# Swapping side chains in a minibinder against a bacterial DUF995 protein

The surface that the binder covers on its target, a bacterial DUF995 domain-containing protein, is a set of neighbouring β-strands bordered by a loop near the C-terminus. Exposed hydrophobic side chains lie there among serines, threonines and charged groups.

Target sequence: MRAAVLLALWPALAAAETPMTGAEFQAHVGRNTFSYGYSTGTRSIADYGADQTVLWAFQGDRCVTGRWYADGKEICFANKDGTLSACWHFFLKDNRLRGLATRLGSGGPDGMEIFEISHTDQPLVCAGPDAGV

Starting minibinder, 89 residues: MEIEDFDAEKVIEKVAEDYPEVDIEDIGLAGEGYESDYSFVYEFEKEDDEGEVLLELILVVDKDDPNYVDVIITDYEKRRTFMVTYELN

This is the structural model for those sequences.
């Protein structure tokens, strides 16, 4: 009965390097608004709502609505029409989100990263009459 | 651009000029700024007499493109957050 020793060591070591699950991601983002930076120099704000809904704005763009979902070890974001925006492996570093892109819907540089700048419980309010339309 | 070369006061004044409803009176730096792998980040806050935050401005400068600053504005009285970008030069 020596196989149990290997299994006991394995889960503890792997947990530090494993991407966040959907449940862990949900617990971290809650129903808050997160501001993100990207390794490309772009910024975004994402307002997480009920039932995995998201209202988000990229720098210079109007707000869009969509949802996030877990797909295995990936956390994916899709627009309201179902078009994939991106999928990520997310991690916590110094209690802030950091992610590595695994899929990009419209293409983009390999190795794209996302990182949390800040968060607040205040909602994203988009300029103009058609927030998320 | 070094953190010390960044003129945050000028940026905050520009926000107030562009968004008069954002009341920057008595706003101040909330702790130290920080540096991530990609950005310099500065947080400014304004509080009421009871210590509750009324306004937060987070200024973000990309290390690879330091001629621009993104300002994440959270107005707790109006219950809104939004972002604006300014050229520093």
């Amino acid at each position: 009965m020596r196989a149990a020793v290997l299994l006991a060591l394995w889960p503890a070591l792997a947990a530090a390097e494993t991407p966040m699950t959907g449940a862990e991601f949900q617990a971290h983002v809650g129903r808050n608004t997160f501001s993100y930076g990207y390794s490309t120099g772009t910024r975004s704000i994402a307002d997480y709502g009920a039932d995995q809904t998201v209202l988000w704005a990229f720098q210079g763009d109007r707000c869009v609505t969509g949802r996030w979902y877990a797909d295995g070890k990936e956390i994916c974001f899709a627009n309201k029409d179902g078009t994939l925006s991106a999928c990520w492996h997310f991690f916590l570093k110094d209690n802030r989100l950091r992610g590595l892109a695994t899929r990009l819907g419209s293409g983009g540089p390999d190795g794209m990263e996302i990182f949390e700048i800040s968060h607040t419980d205040q909602p994203l309010v988009c300029a103009g009459p058609d927030a998320g339309v | 651009m070094e953190i010390e070369d960044f003129d945050a006061e000028k940026v905050i004044e520009k926000v107030a000029e562009d968004y008069p409803e954002v009341d920057i009176e008595d706003i101040g730096l909330a702790g130290e700024g920080y540096e991530s792998d990609y950005s310099f980040v500065y947080e400014f806050e304004k509080e009421d007499d009871e210590g509750e935050v009324l306004l937060e401005l987070i200024l973000v400068v990309d290390k690879d493109d330091p001629n621009y600053v993104d300002v994440i504005i959270t107005d707790y009285e109006k219950r809104r957050t939004f972002m604006v970008t300014y050229e520093l030069n």

All structures and binding changes described here are computed predictions, not experimental observations.

At the start, binder Val60, Ile72 and Met83, on strands 2, 3 and 4, cover a patch that includes target Arg43, Ile45 and Ile117. Binder Asp70 forms a salt bridge with that arginine, Thr81 pairs its backbone with the target's loop, and Tyr38 rests on target Phe115. Every swap is in the binder, and each mutant is built from and compared with the incumbent, the best design so far.

## Tyr38Leu/Arg79Gln

Tyr38Leu/Arg79Gln underperforms the starting design in silico. In its binder loop, leucine still lies against target Ser39 and Phe115, but cannot make tyrosine's hydrogen bond to target Glu113. Binder residue 79 only grazes the target before and after, so losing the tyrosine is the likelier cause.

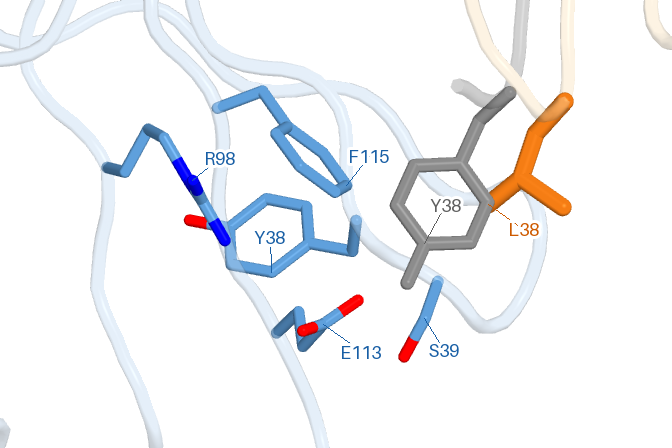
Tyr38Leu, with the old side chain in gray, the new one in orange, and target residues including Ser39, Glu113 and Phe115 in blue. The close-ups each come from a single predicted structure, whose polar contacts are dashed; the text follows the consensus of the predictions, so the two can differ.

## Tyr38His/Thr81Met

In silico, Tyr38His/Thr81Met underperforms by a wide margin, and no reliable complex emerges. Binder Thr81 had nestled against target Thr33 and Leu124 while bonding backbone to backbone with Pro123 and Val125. A longer, unbranched methionine may disturb that pairing, though the histidine could share the blame.

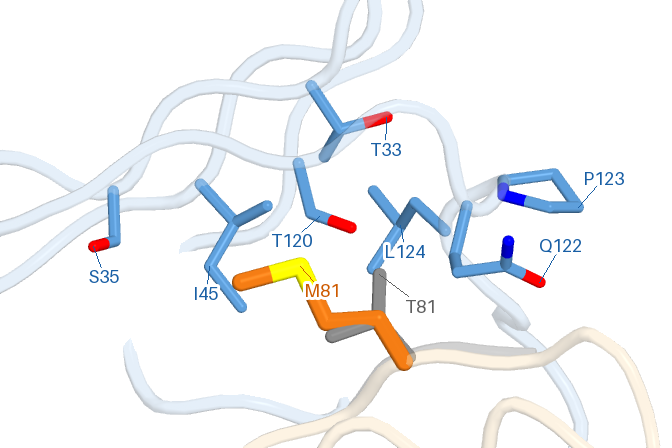
Thr81Met beside target Thr33, Pro123 and Leu124.

## Val41Ile/Tyr76Lys

Val41Ile/Tyr76Lys outperforms the starting design in silico and becomes the incumbent. The loop lysine keeps tyrosine's contact with target Gln122 but not its hydrogen bond to Thr120, while residue 41 on binder strand 1 still just brushes target Ile117. Binder Thr81 gains contact with target Ile45 and a hydrogen bond to the Gln122 backbone; binder Tyr34 loses its bond to the backbone of target Ile117. Closer seating of strand 4 may explain the gain.

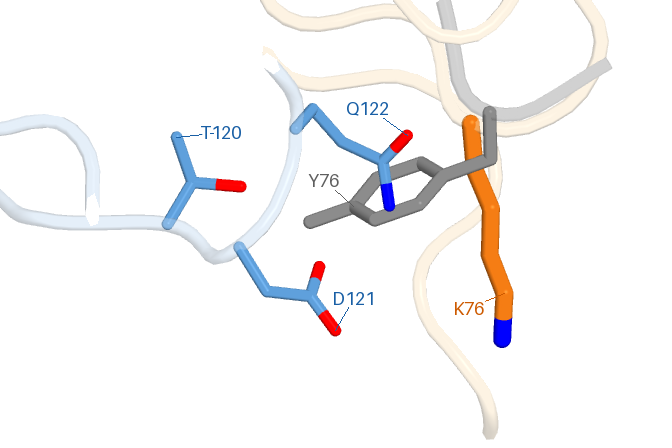
Tyr76Lys near target Thr120 and Gln122.

## Arg79Leu/Arg80Trp

The strand 4 mutant Arg79Leu/Arg80Trp underperforms in silico. Leucine meets target Gln122, and tryptophan extends from target Val125 to Pro129 and Ala131. However, binder Ile72 parts from target Ile117 and binder Thr81 from target Ile45, suggesting that contact at the rim comes at the expense of the centre.

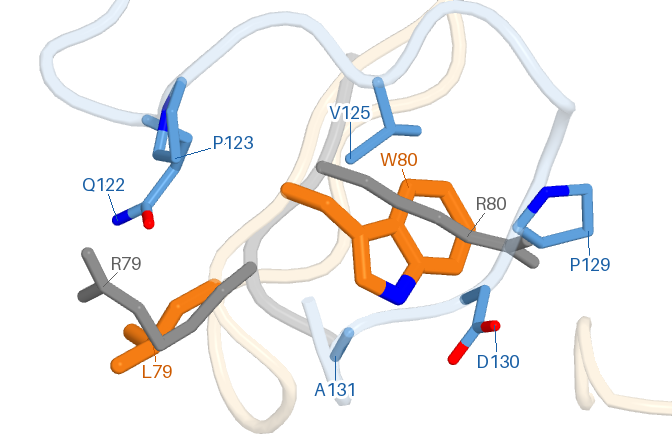
Arg79Leu/Arg80Trp along target Gln122, Val125, Pro129 and Ala131.

## Asp62Tyr/Met83Val

With Asp62Tyr/Met83Val, the design badly underperforms in silico and cannot be placed with confidence. Binder Asp62 had lain against target Gly41, and Met83 against target Arg43 and Gln59. Tyrosine may be too bulky for the first site, or valine too short for the second.

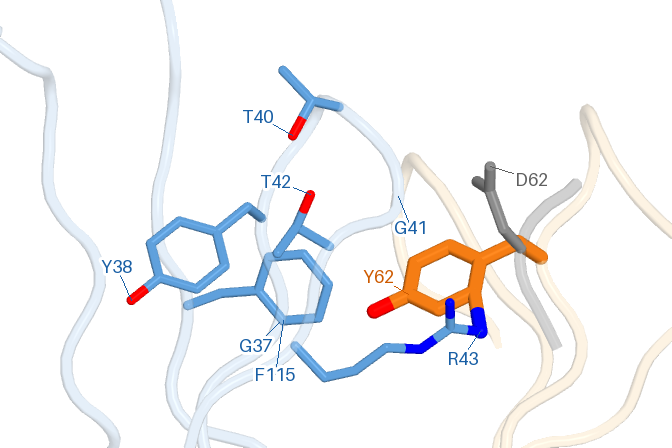
Asp62Tyr near target Thr40, Gly41 and Arg43.

## Asp70Asn/Ile72Tyr

Asp70Asn/Ile72Tyr, on strand 3, underperforms severely in silico, leaving the binding geometry uncertain. Asparagine lacks the charge that paired with target Arg43, and tyrosine puts a large ring where isoleucine fitted against target Ser35 and Ile117. Either could account for the loss.

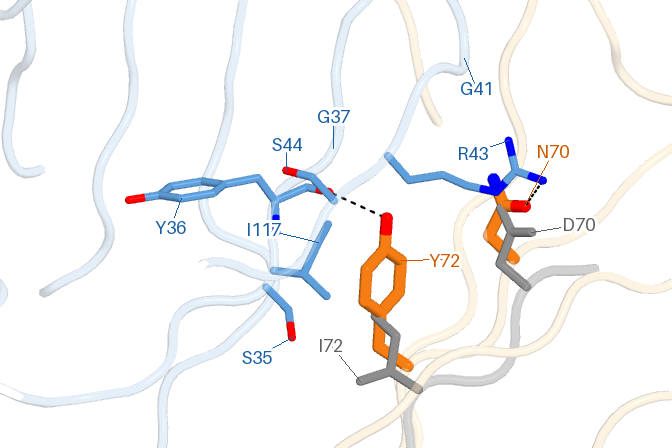
Asp70Asn/Ile72Tyr facing target Ser35, Arg43 and Ile117.

## Arg79Gln/Arg80Met

Arg79Gln/Arg80Met roughly matches the incumbent in silico and is not kept. Methionine retains the contact with target Val125 and adds Pro129, while glutamine stays at the fringe. Neither arginine's charge appears essential, and the extra contact brings no evident benefit.

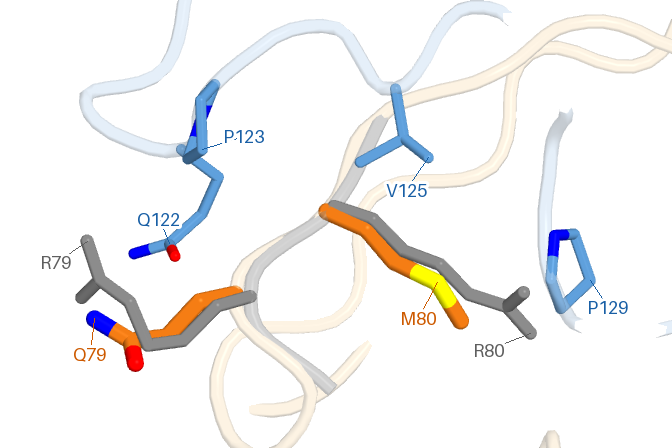
Arg79Gln/Arg80Met beside target Pro123, Val125 and Pro129.

## Ile58Val/Asp75Phe

The Ile58Val/Asp75Phe mutant greatly underperforms in silico and has no dependable bound structure. Valine shortens a strand 2 side chain that leaned on target Ile117. Phenylalanine replaces a strand 3 aspartate that hardly reached target Gln122, so the old contacts say little about the size of the drop.

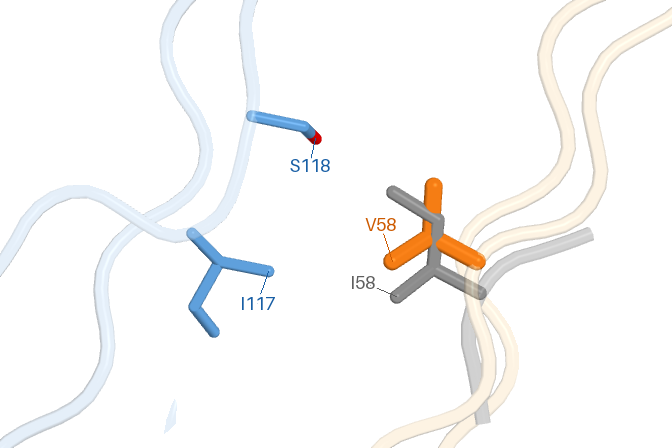
Ile58Val next to target Ile117 and Ser118.

## Glu21Gln/Ile58Val

Glu21Gln/Ile58Val also underperforms in silico, though less steeply. Binder loop residue 21 skims target Pro129 in either form, whereas Val58 now scarcely reaches target Ile117. The missing methyl group probably has a cost, and the comparison suggests that Asp75Phe deepened the previous loss.

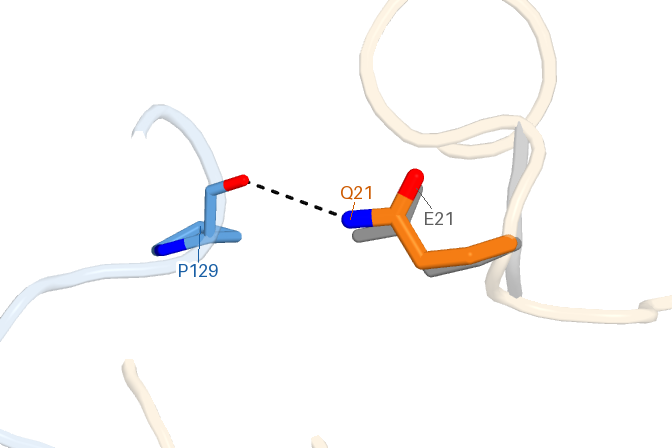
Glu21Gln near target Pro129.

## Ser36Ile/Thr81Lys

Ser36Ile/Thr81Lys underperforms heavily in silico, without a trustworthy docking arrangement. Binder Ser36 had only glancing contact with target Phe115, while Thr81 sat snugly on target Thr33 and Ile45. A long, charged lysine in that close fit is the stronger suspect.

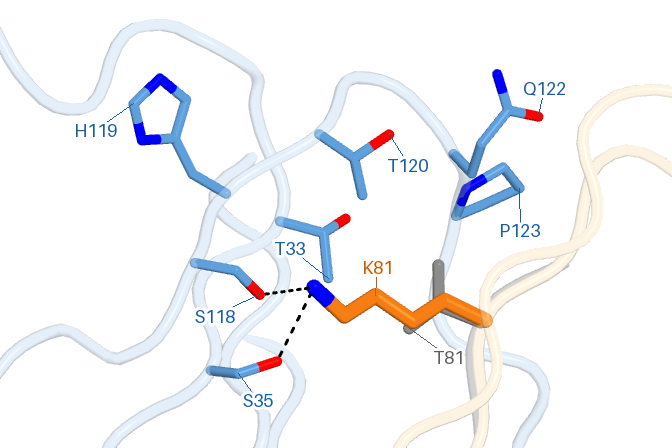
Thr81Lys among target Thr33, Ser35, Thr120 and Gln122.

## Phe82Met/Met83Phe

Exchanging strand 4 neighbours, Phe82Met/Met83Phe underperforms in silico. Binder Phe83 spreads onto target Ser44, Ile45 and Ala57, but Met82 gives up target Pro129. Binder Ile72 and Thr81 again lose target Ile117 and Ile45, respectively, as though the new ring displaces existing packing.

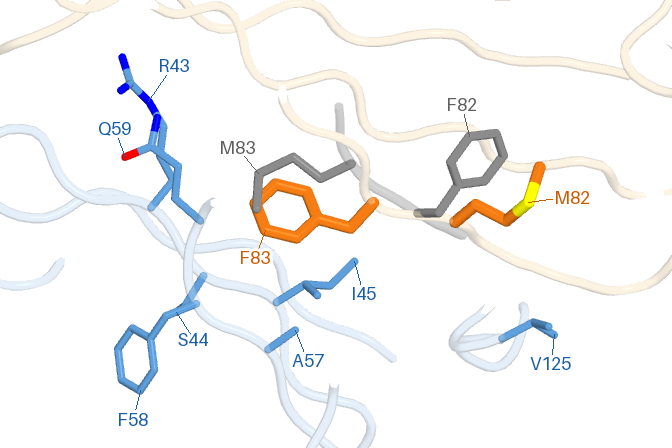
Phe82Met/Met83Phe with target Arg43, Ile45, Gln59 and Val125.

## Arg80Lys/Phe82Ser

In silico, Arg80Lys/Phe82Ser underperforms sharply. The contacts do not explain this: lysine keeps target Val125 and adds a hydrogen bond to the Pro129 backbone, and serine still meets that proline. Removing the phenyl ring might weaken the binder's own fold.

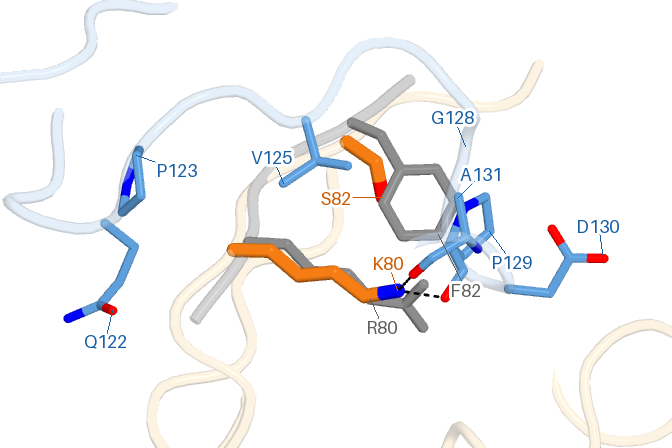
Arg80Lys/Phe82Ser by target Val125, Gly128 and Pro129.

## Ile41Val/Arg80Asn

Ile41Val/Arg80Asn, which undoes an earlier swap, underperforms in silico. Valine remains at the edge of target Ile117 and asparagine stays on target Val125, so the contacts offer no clear reason. Reduced hydrophobic bulk or asparagine's weak preference for strands could contribute.

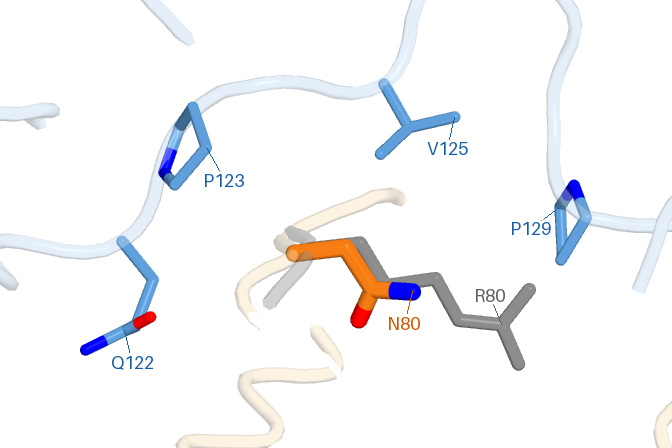
Arg80Asn alongside target Pro123 and Val125.

## Tyr34Lys/Ser36Asn

The loop mutant Tyr34Lys/Ser36Asn far outperforms the incumbent in silico and replaces it. Asparagine settles against target Phe115, which serine had barely reached. Lysine replaces a tyrosine with little remaining contact, but lies near target Arg96, where like charges should repel. Better coverage of the target's ring is a plausible benefit, although neither swap is tested alone.

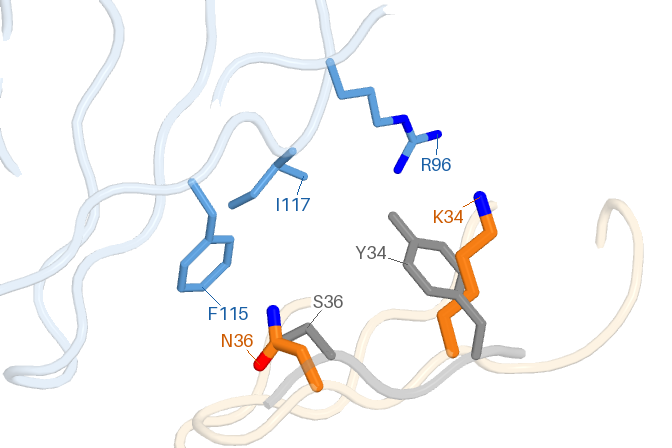
Tyr34Lys/Ser36Asn near target Arg96, Phe115 and Ile117.

## Ser39Val/Arg80Ser

Ser39Val/Arg80Ser outperforms in silico, and both swaps are carried forward. On binder strand 1, residue 39 trades a hydrogen bond to target Arg43 for contact with target Phe115, while Ser80 still meets target Val125. Valine suits both a strand and an aromatic neighbour, which may outweigh the contacts that binder Ile58 and Asp62 lose with target Ile117 and Gly41.

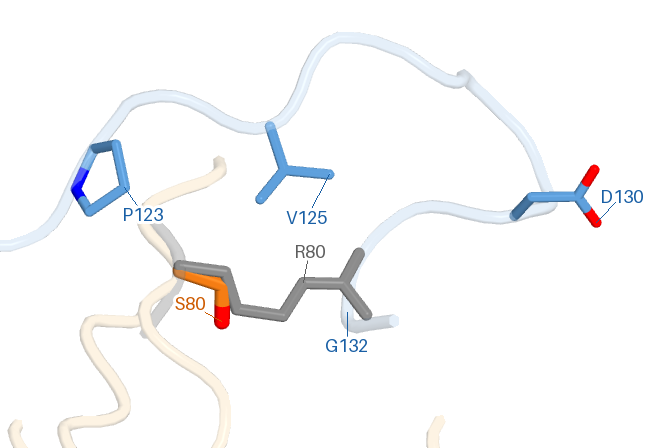
Arg80Ser beside target Pro123 and Val125.

## Tyr19Met/Ile72Phe

Tyr19Met/Ile72Phe strongly underperforms the new incumbent in silico, and its placement is unresolved. Binder Tyr19 had no persistent target contact, which points toward residue 72. Like tyrosine before it, phenylalanine may be too large to sit against target Ser35 and Ile117.

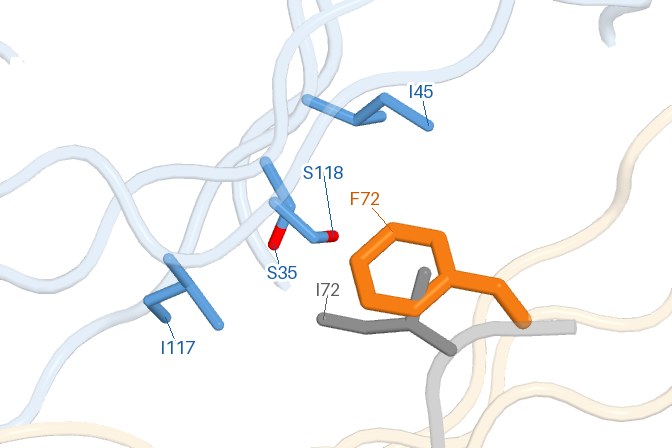
Ile72Phe opposite target Ser35, Ile45 and Ile117.

## Val60Met/Thr81Arg

By a large margin, Val60Met/Thr81Arg underperforms in silico. Methionine keeps target Ile117 and adds Arg43. The new arginine preserves the backbone pairing and bonds to target Ser35 and Ser118, but loses threonine's hydrogen bond to the backbone of target Gln122. Confining a bulky, charged group may cost more than the new bonds return.

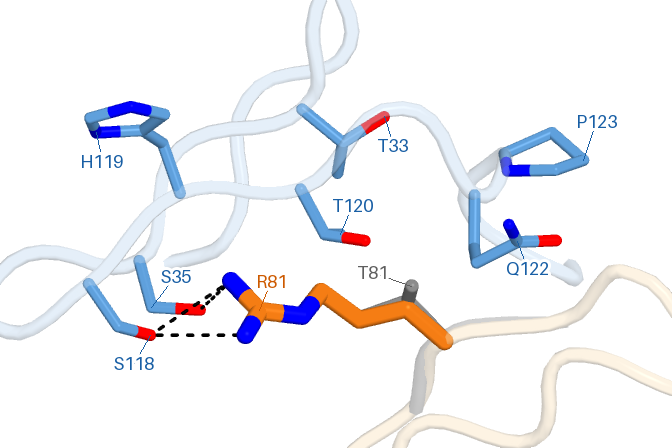
Thr81Arg among target Ser35, Ser118 and Gln122.

## Ile72Ser/Thr81Tyr

Ile72Ser/Thr81Tyr underperforms drastically in silico and yields no convincing complex. Serine removes hydrophobic bulk that covered target Ile117, while tyrosine probably crowds the space by target Thr33, Ile45 and Thr120. Their effects cannot be separated.

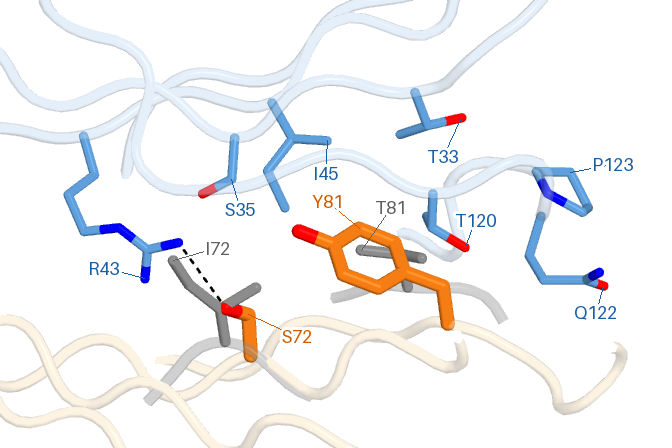
Ile72Ser/Thr81Tyr with target Thr33, Ser35, Ile45 and Thr120.

## Tyr34Lys/Ser36Asn/Ser39Val/Val41Ile/Tyr76Lys/Arg80Ser

The best design overall carries these six swaps. It far outperforms the start in silico, and its interface is predicted with confidence.

Final sequence: MEIEDFDAEKVIEKVAEDYPEVDIEDIGLAGEGKENDYVFIYEFEKEDDEGEVLLELILVVDKDDPNYVDVIITDKEKRSTFMVTYELN

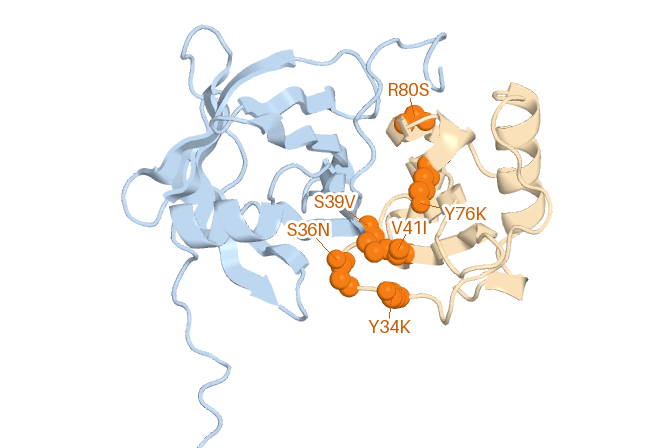
The whole final complex, with the target in pale blue, the binder in pale orange and side chains that differ from the start as orange spheres.

## What the target wants from a binder

The predictions favor compact, β-branched side chains at the centre. Binder Thr81 fits against target Thr33, Ile45 and Thr120 and hydrogen-bonds to the backbone of the adjoining loop. Binder Ile41, Val60 and Ile72 surround target Ile117, while the acidic Asp70 and flexible Met83 engage target Arg43. Every mutant altering binder position 72 or 81 fares far worse in silico, although each also carries a second swap.

Around target Phe115, the favored arrangement combines binder Asn36, Val39 and Tyr38, whose hydroxyl can bond to target Glu113. Binder position 80 seems less demanding, since every side chain tried there reaches target Val125.

The predictions argue against bulky or charged replacements at the centre, against stripping hydrophobic bulk from binder Ile72 or Phe82, and against new rings at binder positions 80 and 83, where added contact coincides with lost central packing.